The target is the molybdopterin synthase sulfur carrier subunit.

Target sequence: MPEVTVRYWAAAKAAAGVAEEPFDAATLADALAAVRARHPGELTRVLRRCSFLIDGDPVGTRGHETVPLADGGTVEVLPPFAGG

Starting binder: MSDEERRRRNVRRFQDIMDDMARAIALFARVIAKLLAAPPSEEKRRLAEFFYGLRVAWARGMPRMKRLFREALERGDLEGMRRVMAEV

Predicted starting complex, target first:
């Protein structure tokens, strides 16, 4: 099982309470499910609005279950700008 | 905790938030550069435009948030300071 680092920005970081944390996951969908399981409150709500980078590459419109993760990789969690 | 200590803590927290936003803006710039360095495609162009839009929005939002936070700090409005920070 790949070990990946999930890194949170802005509102996602505030909701997570940490800047980053590790998860074991083979796909983006699995990583995000694990994030939601660990953070069932506000971060789960924020995730619905987030964009993601996988090792610096945008996910775009790909289905999250089709996006593989590499061992030692990084998932960046980028909420839309909320500063009004 | 005293109101003065709360104000100082809020100022430190706000500075950390602004530093974090600046780092995210730099990340967006790197993503854009990577997309533009790759062989051109419609998909890469759309993604570059999307991240450029995020970069602009976050960069415009920072001075507005700084102004709002400063105004709350000047009037001693602890709840106003927290409200500005919650908008990130």
């Amino acid at each position: 099982m790949p070990e990946v680092t999930v890194r949170y920005w802005a509102a996602a970081k505030a909701a997570a309470g940490v800047a980053e944390e590790p998860f074991d996951a083979a796909t983006l969908a699995d990583a995000l499910a694990a994030v939601r399981a660990r953070h069932p409150g506000e971060l789960t709500r924020v995730l619905r609005r987030c964009s993601f980078l996988i090792d610096g590459d945008p996910v775009g419109t790909r289905g999250h279950e089709t996006v593989p993760l590499a061992d030692g990789g990084t998932v960046e969690v980028l909420p839309p700008f909320a500063g009004g | 905790m005293s109101d003065e200590e709360r104000r100082r803590r809020n100022v430190r927290r706000f500075q950390d938030i602004m530093d974090d936003m600046a780092r995210a803006i730099a990340l967006f710039a790197r993503v854009i550069a990577k997309l533009l360095a790759a062989p051109p495609s419609e998909e890469k162009r759309r993604l570059a435009e999307f991240f450029y839009g995020l970069r602009v929005a976050w960069a415009r939002g920072m001075p507005r948030m700084k102004r709002l936070f400063r105004e709350a700090l000047e009037r001693g409005d602890l709840e106003g300071m927290r409200r500005v920070m919650a908008e990130v």

Nothing here was assayed: all structures and effects on binding are a model's predictions.

The first trial was L27→E + M65→D + V88→M, which in terms of predicted binding was a large step backward from the start. Binder L27, on helix 1, had rested against target W9, L53 and E76, while M65 on helix 2 met target F81 and the terminal V88 met target A10. The variant could not be placed reliably on the target. Two acids replacing nonpolar contacts, one beside the target's own E76, are a plausible cause, though the three mutations were not separated. The start remained the working design.

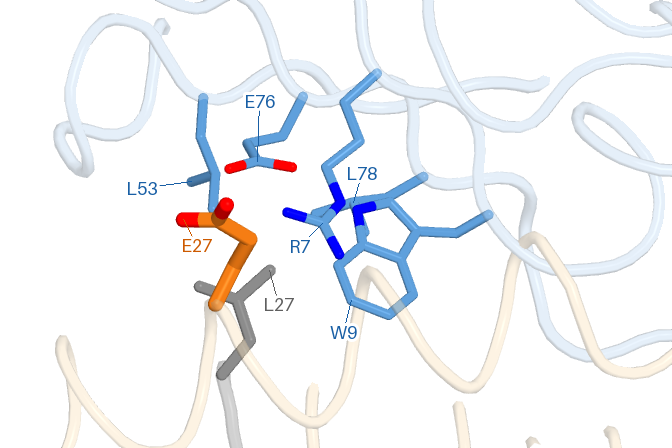
L27→E laid onto the earlier pose near target W9, L53 and E76, with the old side chain gray, the new one orange and target residues blue. Throughout, dashed lines are the polar contacts of just the one model drawn; the text goes by what most predictions agree on, which may be fewer bonds.

Looking at W58→Y, the predicted binding verdict was neutral. The tryptophan on binder helix 2 had touched target A10 and F81, and the smaller tyrosine kept only F81. Elsewhere, binder F51 reached target L78, while binder E87 lost its backbone hydrogen bond to target G83. These changes may have roughly cancelled, and W58 stayed.

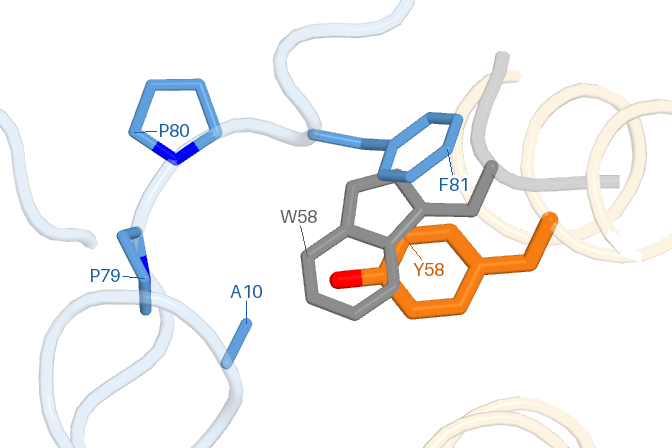
W58→Y beside target A10, P79, P80 and F81.

The G80→A variant was set against the working design, and its modelled binding was indistinguishable. Binder position 80 lies in helix 3, and neither residue made a lasting contact with the target. Alanine generally suits a helix better than glycine, but no benefit showed here, so the mutation was left out.

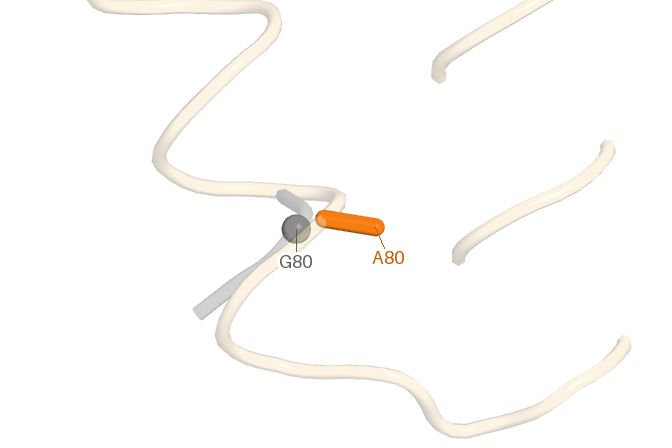
G80→A, with the old binder laid onto the new pose and no target residue near enough to draw.

The predicted affinity of A24→L came out far ahead of the working design. Both residues, on binder helix 1, lay against target W9, but leucine offers more hydrocarbon to cover a broad indole ring, which is the likeliest explanation. Binder F51 also picked up target L78. The gain came despite the loss of the backbone hydrogen bond between binder E87 and target G83, and this variant became the working design.

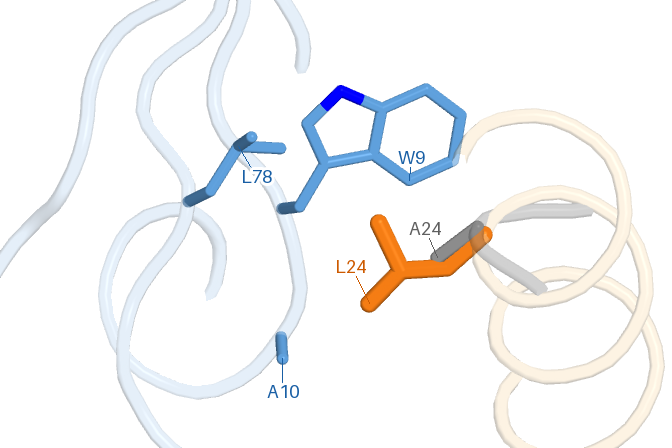
A24→L with target W9, A10 and L78.

Under L47→F + F51→H + V88→S, interaction with the target was predicted to be strongly disfavored. On binder helix 2, L47 had touched target P58, and F51 had spanned target L53, P58 and L78, while V88 at the tail sat on target A10. No dependable bound arrangement emerged. Crowding near the proline and a more polar ring on a hydrophobic patch are both reasonable suspects, as is the loss of the valine. None of the three was kept.

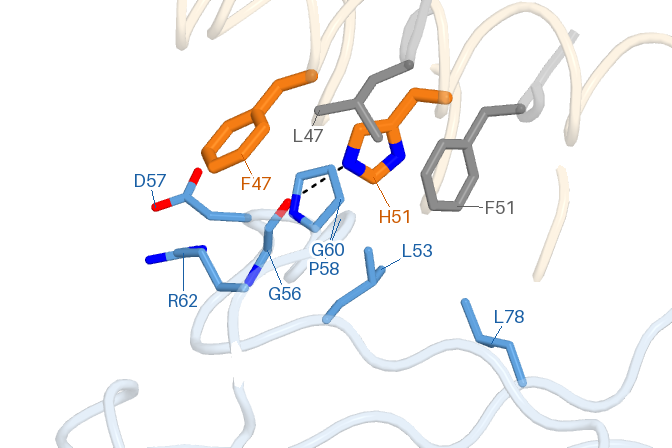
F51→H and L47→F near target L53, P58 and L78.

W58→Y came up again, now alongside L24, and in terms of computed binding it was neither a gain nor a loss. Here the binder's tryptophan had contacted target A10, P80 and F81, and tyrosine again held only F81. Meanwhile binder D20 settled against target W9, and binder K34 made a hydrogen bond to the backbone of target D55. Those additions may have offset the smaller ring, and the working design did not change.

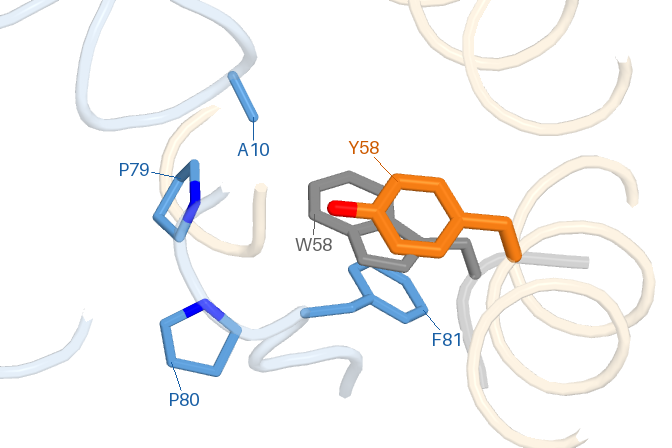
W58→Y with target A10, P79, P80 and F81.

For F51→R, the predicted binding verdict was unfavorable. The binder's phenylalanine had covered target L53, P58 and L78, whereas arginine found no stable partner, and the binder shifted on the target. Binder L27 traded target L53 for E76, binder V31 left target L53 and P58 for G56, and binder S41 came against target G60. A charged group is probably a poor match for this nonpolar patch, and the shift suggests that the ring had helped hold helix 1 in position too. F51 was retained.

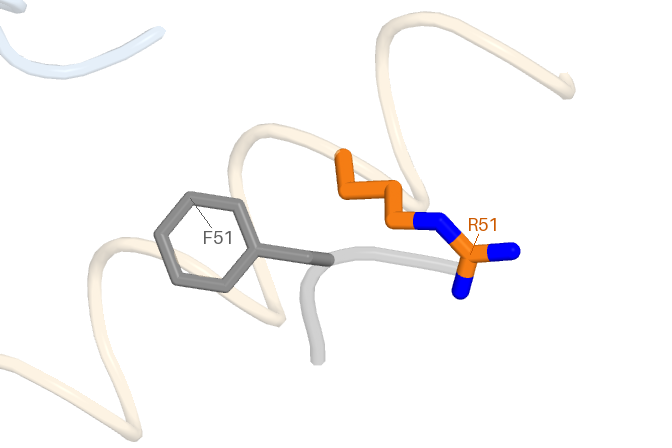
F51→R, with the old binder laid onto the new pose and no target residue within drawing range.

When L35→I was set against the working design, its predicted binding was about the same. Either isomer on binder helix 1 touched target P58, although binder F51 slipped off target L78 in the variant. The contact with the proline seemed indifferent to where the side chain branched, and leucine stayed.

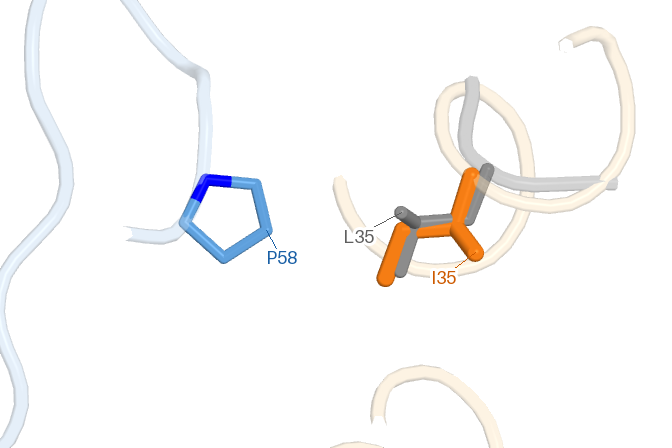
L35→I next to target P58.

The computed affinity of L24→G + F28→Y + L35→M came out far behind the working design. All three sit on binder helix 1. Tyrosine preserved the contact with target L78 and methionine the one with target P58, but glycine only grazed target W9, where leucine had sat firmly. Uncovering the indole, with a residue that also tends to loosen helices, is the most obvious explanation, although the other two mutations could have contributed. The set was dropped.

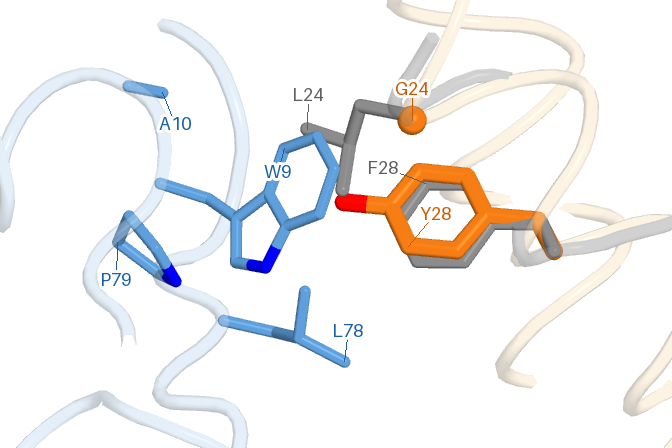
F28→Y and L24→G with target W9, A10, L78 and P79.

With G61→P, interaction with the target was expected to be essentially unaffected. The glycine in binder helix 2 had hardly reached target F81, and proline made a fuller contact with it, while binder V88 lost target A10. Proline often strains a helix, so that cost or the lost contact may have used up any benefit. It was not carried forward.

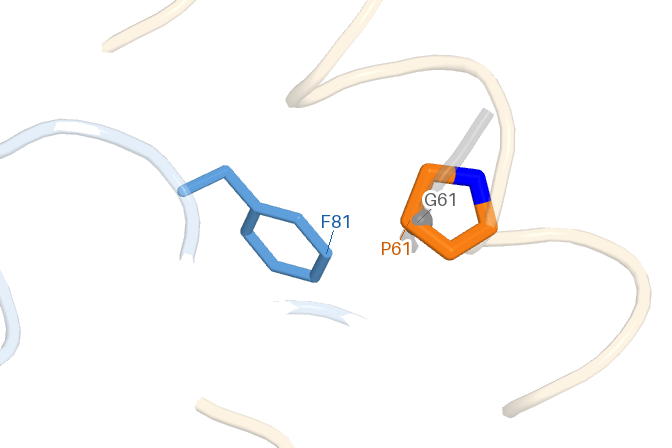
G61→P beside target F81.

In terms of predicted binding, D20→Y was a large step backward. The aspartate on binder helix 1 had formed a salt bridge with target K13, and with tyrosine the model found no convincing way to dock the binder. The mutation removed a charge and added a bulky ring at once, so it did not show that the salt bridge itself was needed. The ring may simply have been too large for the space by target W9 and A10. The working design kept D20.

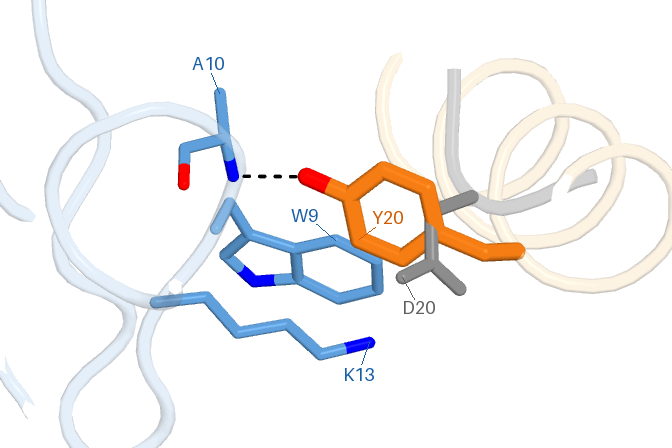
D20→Y near target W9, A10 and K13.

Looking at V88→Q, the modelled binding verdict was favorable. The binder's terminal residue still lay on target A10, and it now also formed a backbone-to-backbone hydrogen bond with target A82. Binder E87 regained its backbone bond to target G83, although binder F51 lost target L78. The benefit plausibly came from pairing the two chains' tails. Since both bonds used main-chain atoms, glutamine's role may have been indirect, perhaps through the conformation it allowed. This became the working design.

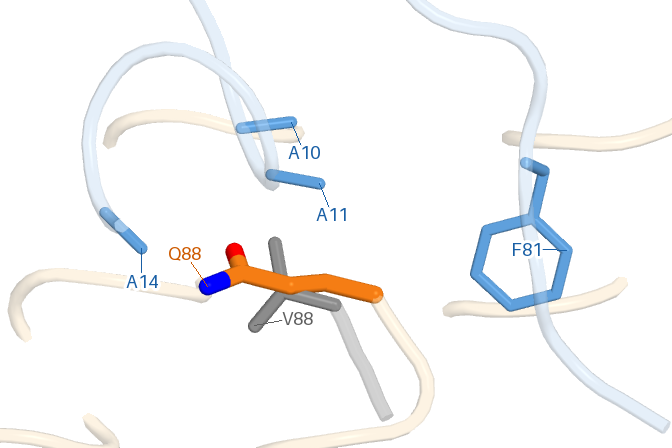
V88→Q with target A10, A11, A14 and F81.

The D20→N variant was set against this new working design, and its predicted binding was indistinguishable. The salt bridge to target K13 disappeared, but asparagine leaned on target W9 and hydrogen-bonded to the backbone of target A10, and binder Q88 added target A11. The charge therefore looked dispensable when a polar residue of similar size made other contacts, which points to bulk or lost hydrogen bonding as tyrosine's problem. The mutation was not adopted from this trial.

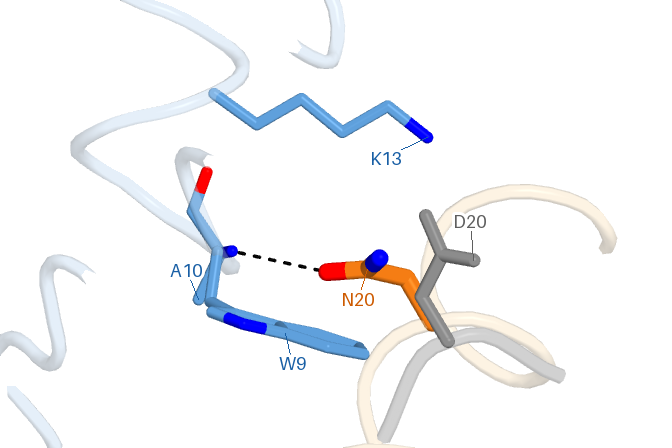
D20→N beside target W9, A10 and K13.

The expected affinity of D20→I + M21→L + F28→I came out far behind the working design. These three residues on binder helix 1 had supplied the salt bridge to target K13 and the contacts with target F81 and L78, respectively. The variant gave no trustworthy complex to inspect. Isoleucine at 20 has no polar group to offer, and the other two changes reshape nonpolar contacts, but the blame cannot be divided among them. All three were discarded.

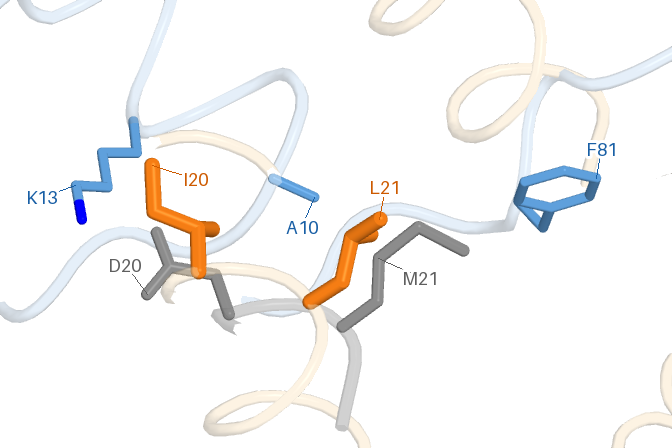
D20→I and M21→L laid onto the earlier pose, with target A10, K13 and F81.

Under Q88→Y, interaction with the target was predicted to be disfavored. The binder's tyrosine still touched target A10 and made new hydrogen bonds to the backbone of target A10 and A11. However, its backbone bond to target A82 was gone, as was the one from binder E87 to target G83. This suggests that pairing with the target's tail was worth more than the bonds that replaced it, and Q88 stayed.

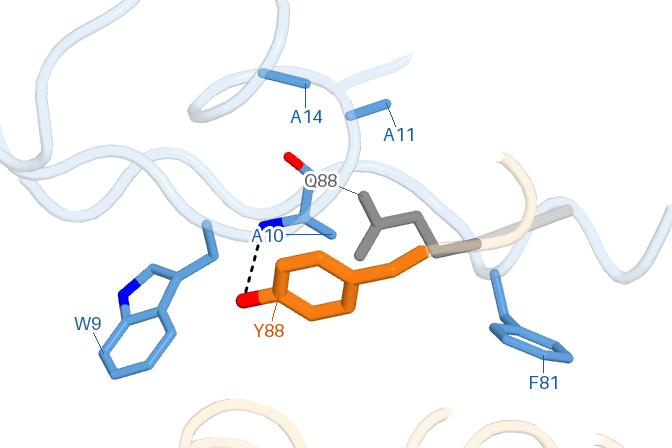
Q88→Y among target W9, A10, A11, A14 and F81.

In terms of predicted binding, D20→N + W58→Y + E87→M was an improvement over the working design. Binder N20 again exchanged the salt bridge to target K13 for contact with target W9 and a hydrogen bond to the A10 backbone. This time binder Y58 kept the tryptophan's contacts with target A10, P80 and F81 and added hydrogen bonds to the backbone of target P79 and P80. M87, on binder helix 3, retained the backbone bond to target G83 and also lay along target G83 and G84. In addition, binder L54 reached target P80, and binder Q88 reached target A11.

It is tempting to credit methionine, since the other two had been neutral alone. But it was never tried by itself, and tyrosine had been tested only before Q88 was present, so the mutations may have worked together. All three entered the working design.

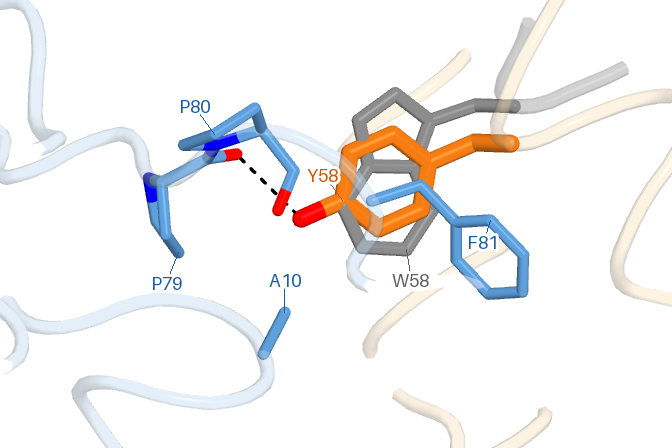
W58→Y against target A10, P79, P80 and F81.

For M21→V + L24→K + L27→V, the computed binding verdict was strongly unfavorable. On binder helix 1, M21 had met target F81, L24 had covered target W9, and L27 had bridged target W9 and L53. The model could not settle on a placement for the variant. Two shorter, β-branched residues and a new charge probably spoiled this hydrophobic face, though no single mutation was isolated. The working design stood.

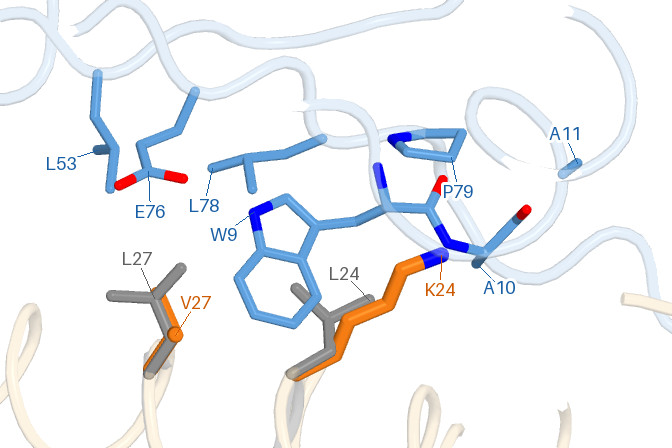
L27→V and L24→K laid onto the earlier pose, near target W9, L53, E76 and L78.

The best design overall thus carried D20→N + A24→L + W58→Y + E87→M + V88→Q. It was predicted to bind far better than the start, with a confidently modelled interface.

Final binder: MSDEERRRRNVRRFQDIMDNMARLIALFARVIAKLLAAPPSEEKRRLAEFFYGLRVAYARGMPRMKRLFREALERGDLEGMRRVMAMQ

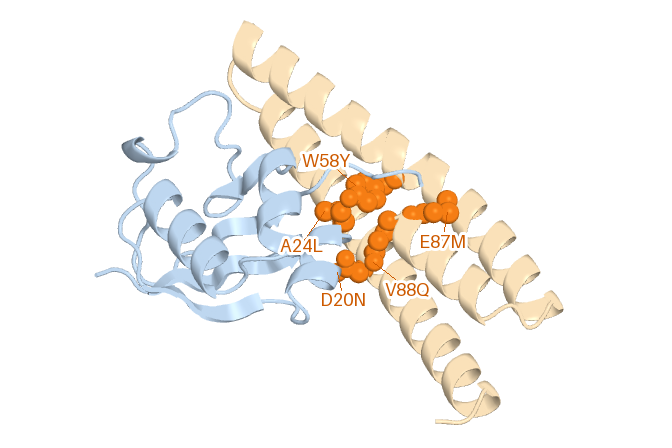
The whole final complex, with the target pale blue, the binder pale orange and the side chains that differ from the start as orange spheres.

The predictions mainly favor a hydrophobic binder face over target W9, L53, P58, L78 and F81. The clearest preference is for leucine at binder position 24, against target W9, and phenylalanine at 51 is preferred to arginine over target L53 and P58. Binder M21, L27, F28, L47 and M65 extend that face, although they were changed only in groups, so their individual importance is uncertain. Binder V31 and the salt bridge from binder K34 to target D57 belong to the interface but were never mutated. Position 35 accepts leucine or isoleucine.

Around that face, the predictions favor hydrogen bonds to the target's backbone. Binder position 20 suits a small polar residue, either aspartate or asparagine. Position 58 takes tryptophan or tyrosine against target F81, with tyrosine able to bond to target P79 and P80 in the final setting. At the binder's end, M87 and Q88 pair with target G83 and A82. The modelled results argue against putting charges in the hydrophobic face, shrinking the side chains over target W9, placing a bulky or nonpolar residue at binder position 20, or drawing the binder's tail away from the target's.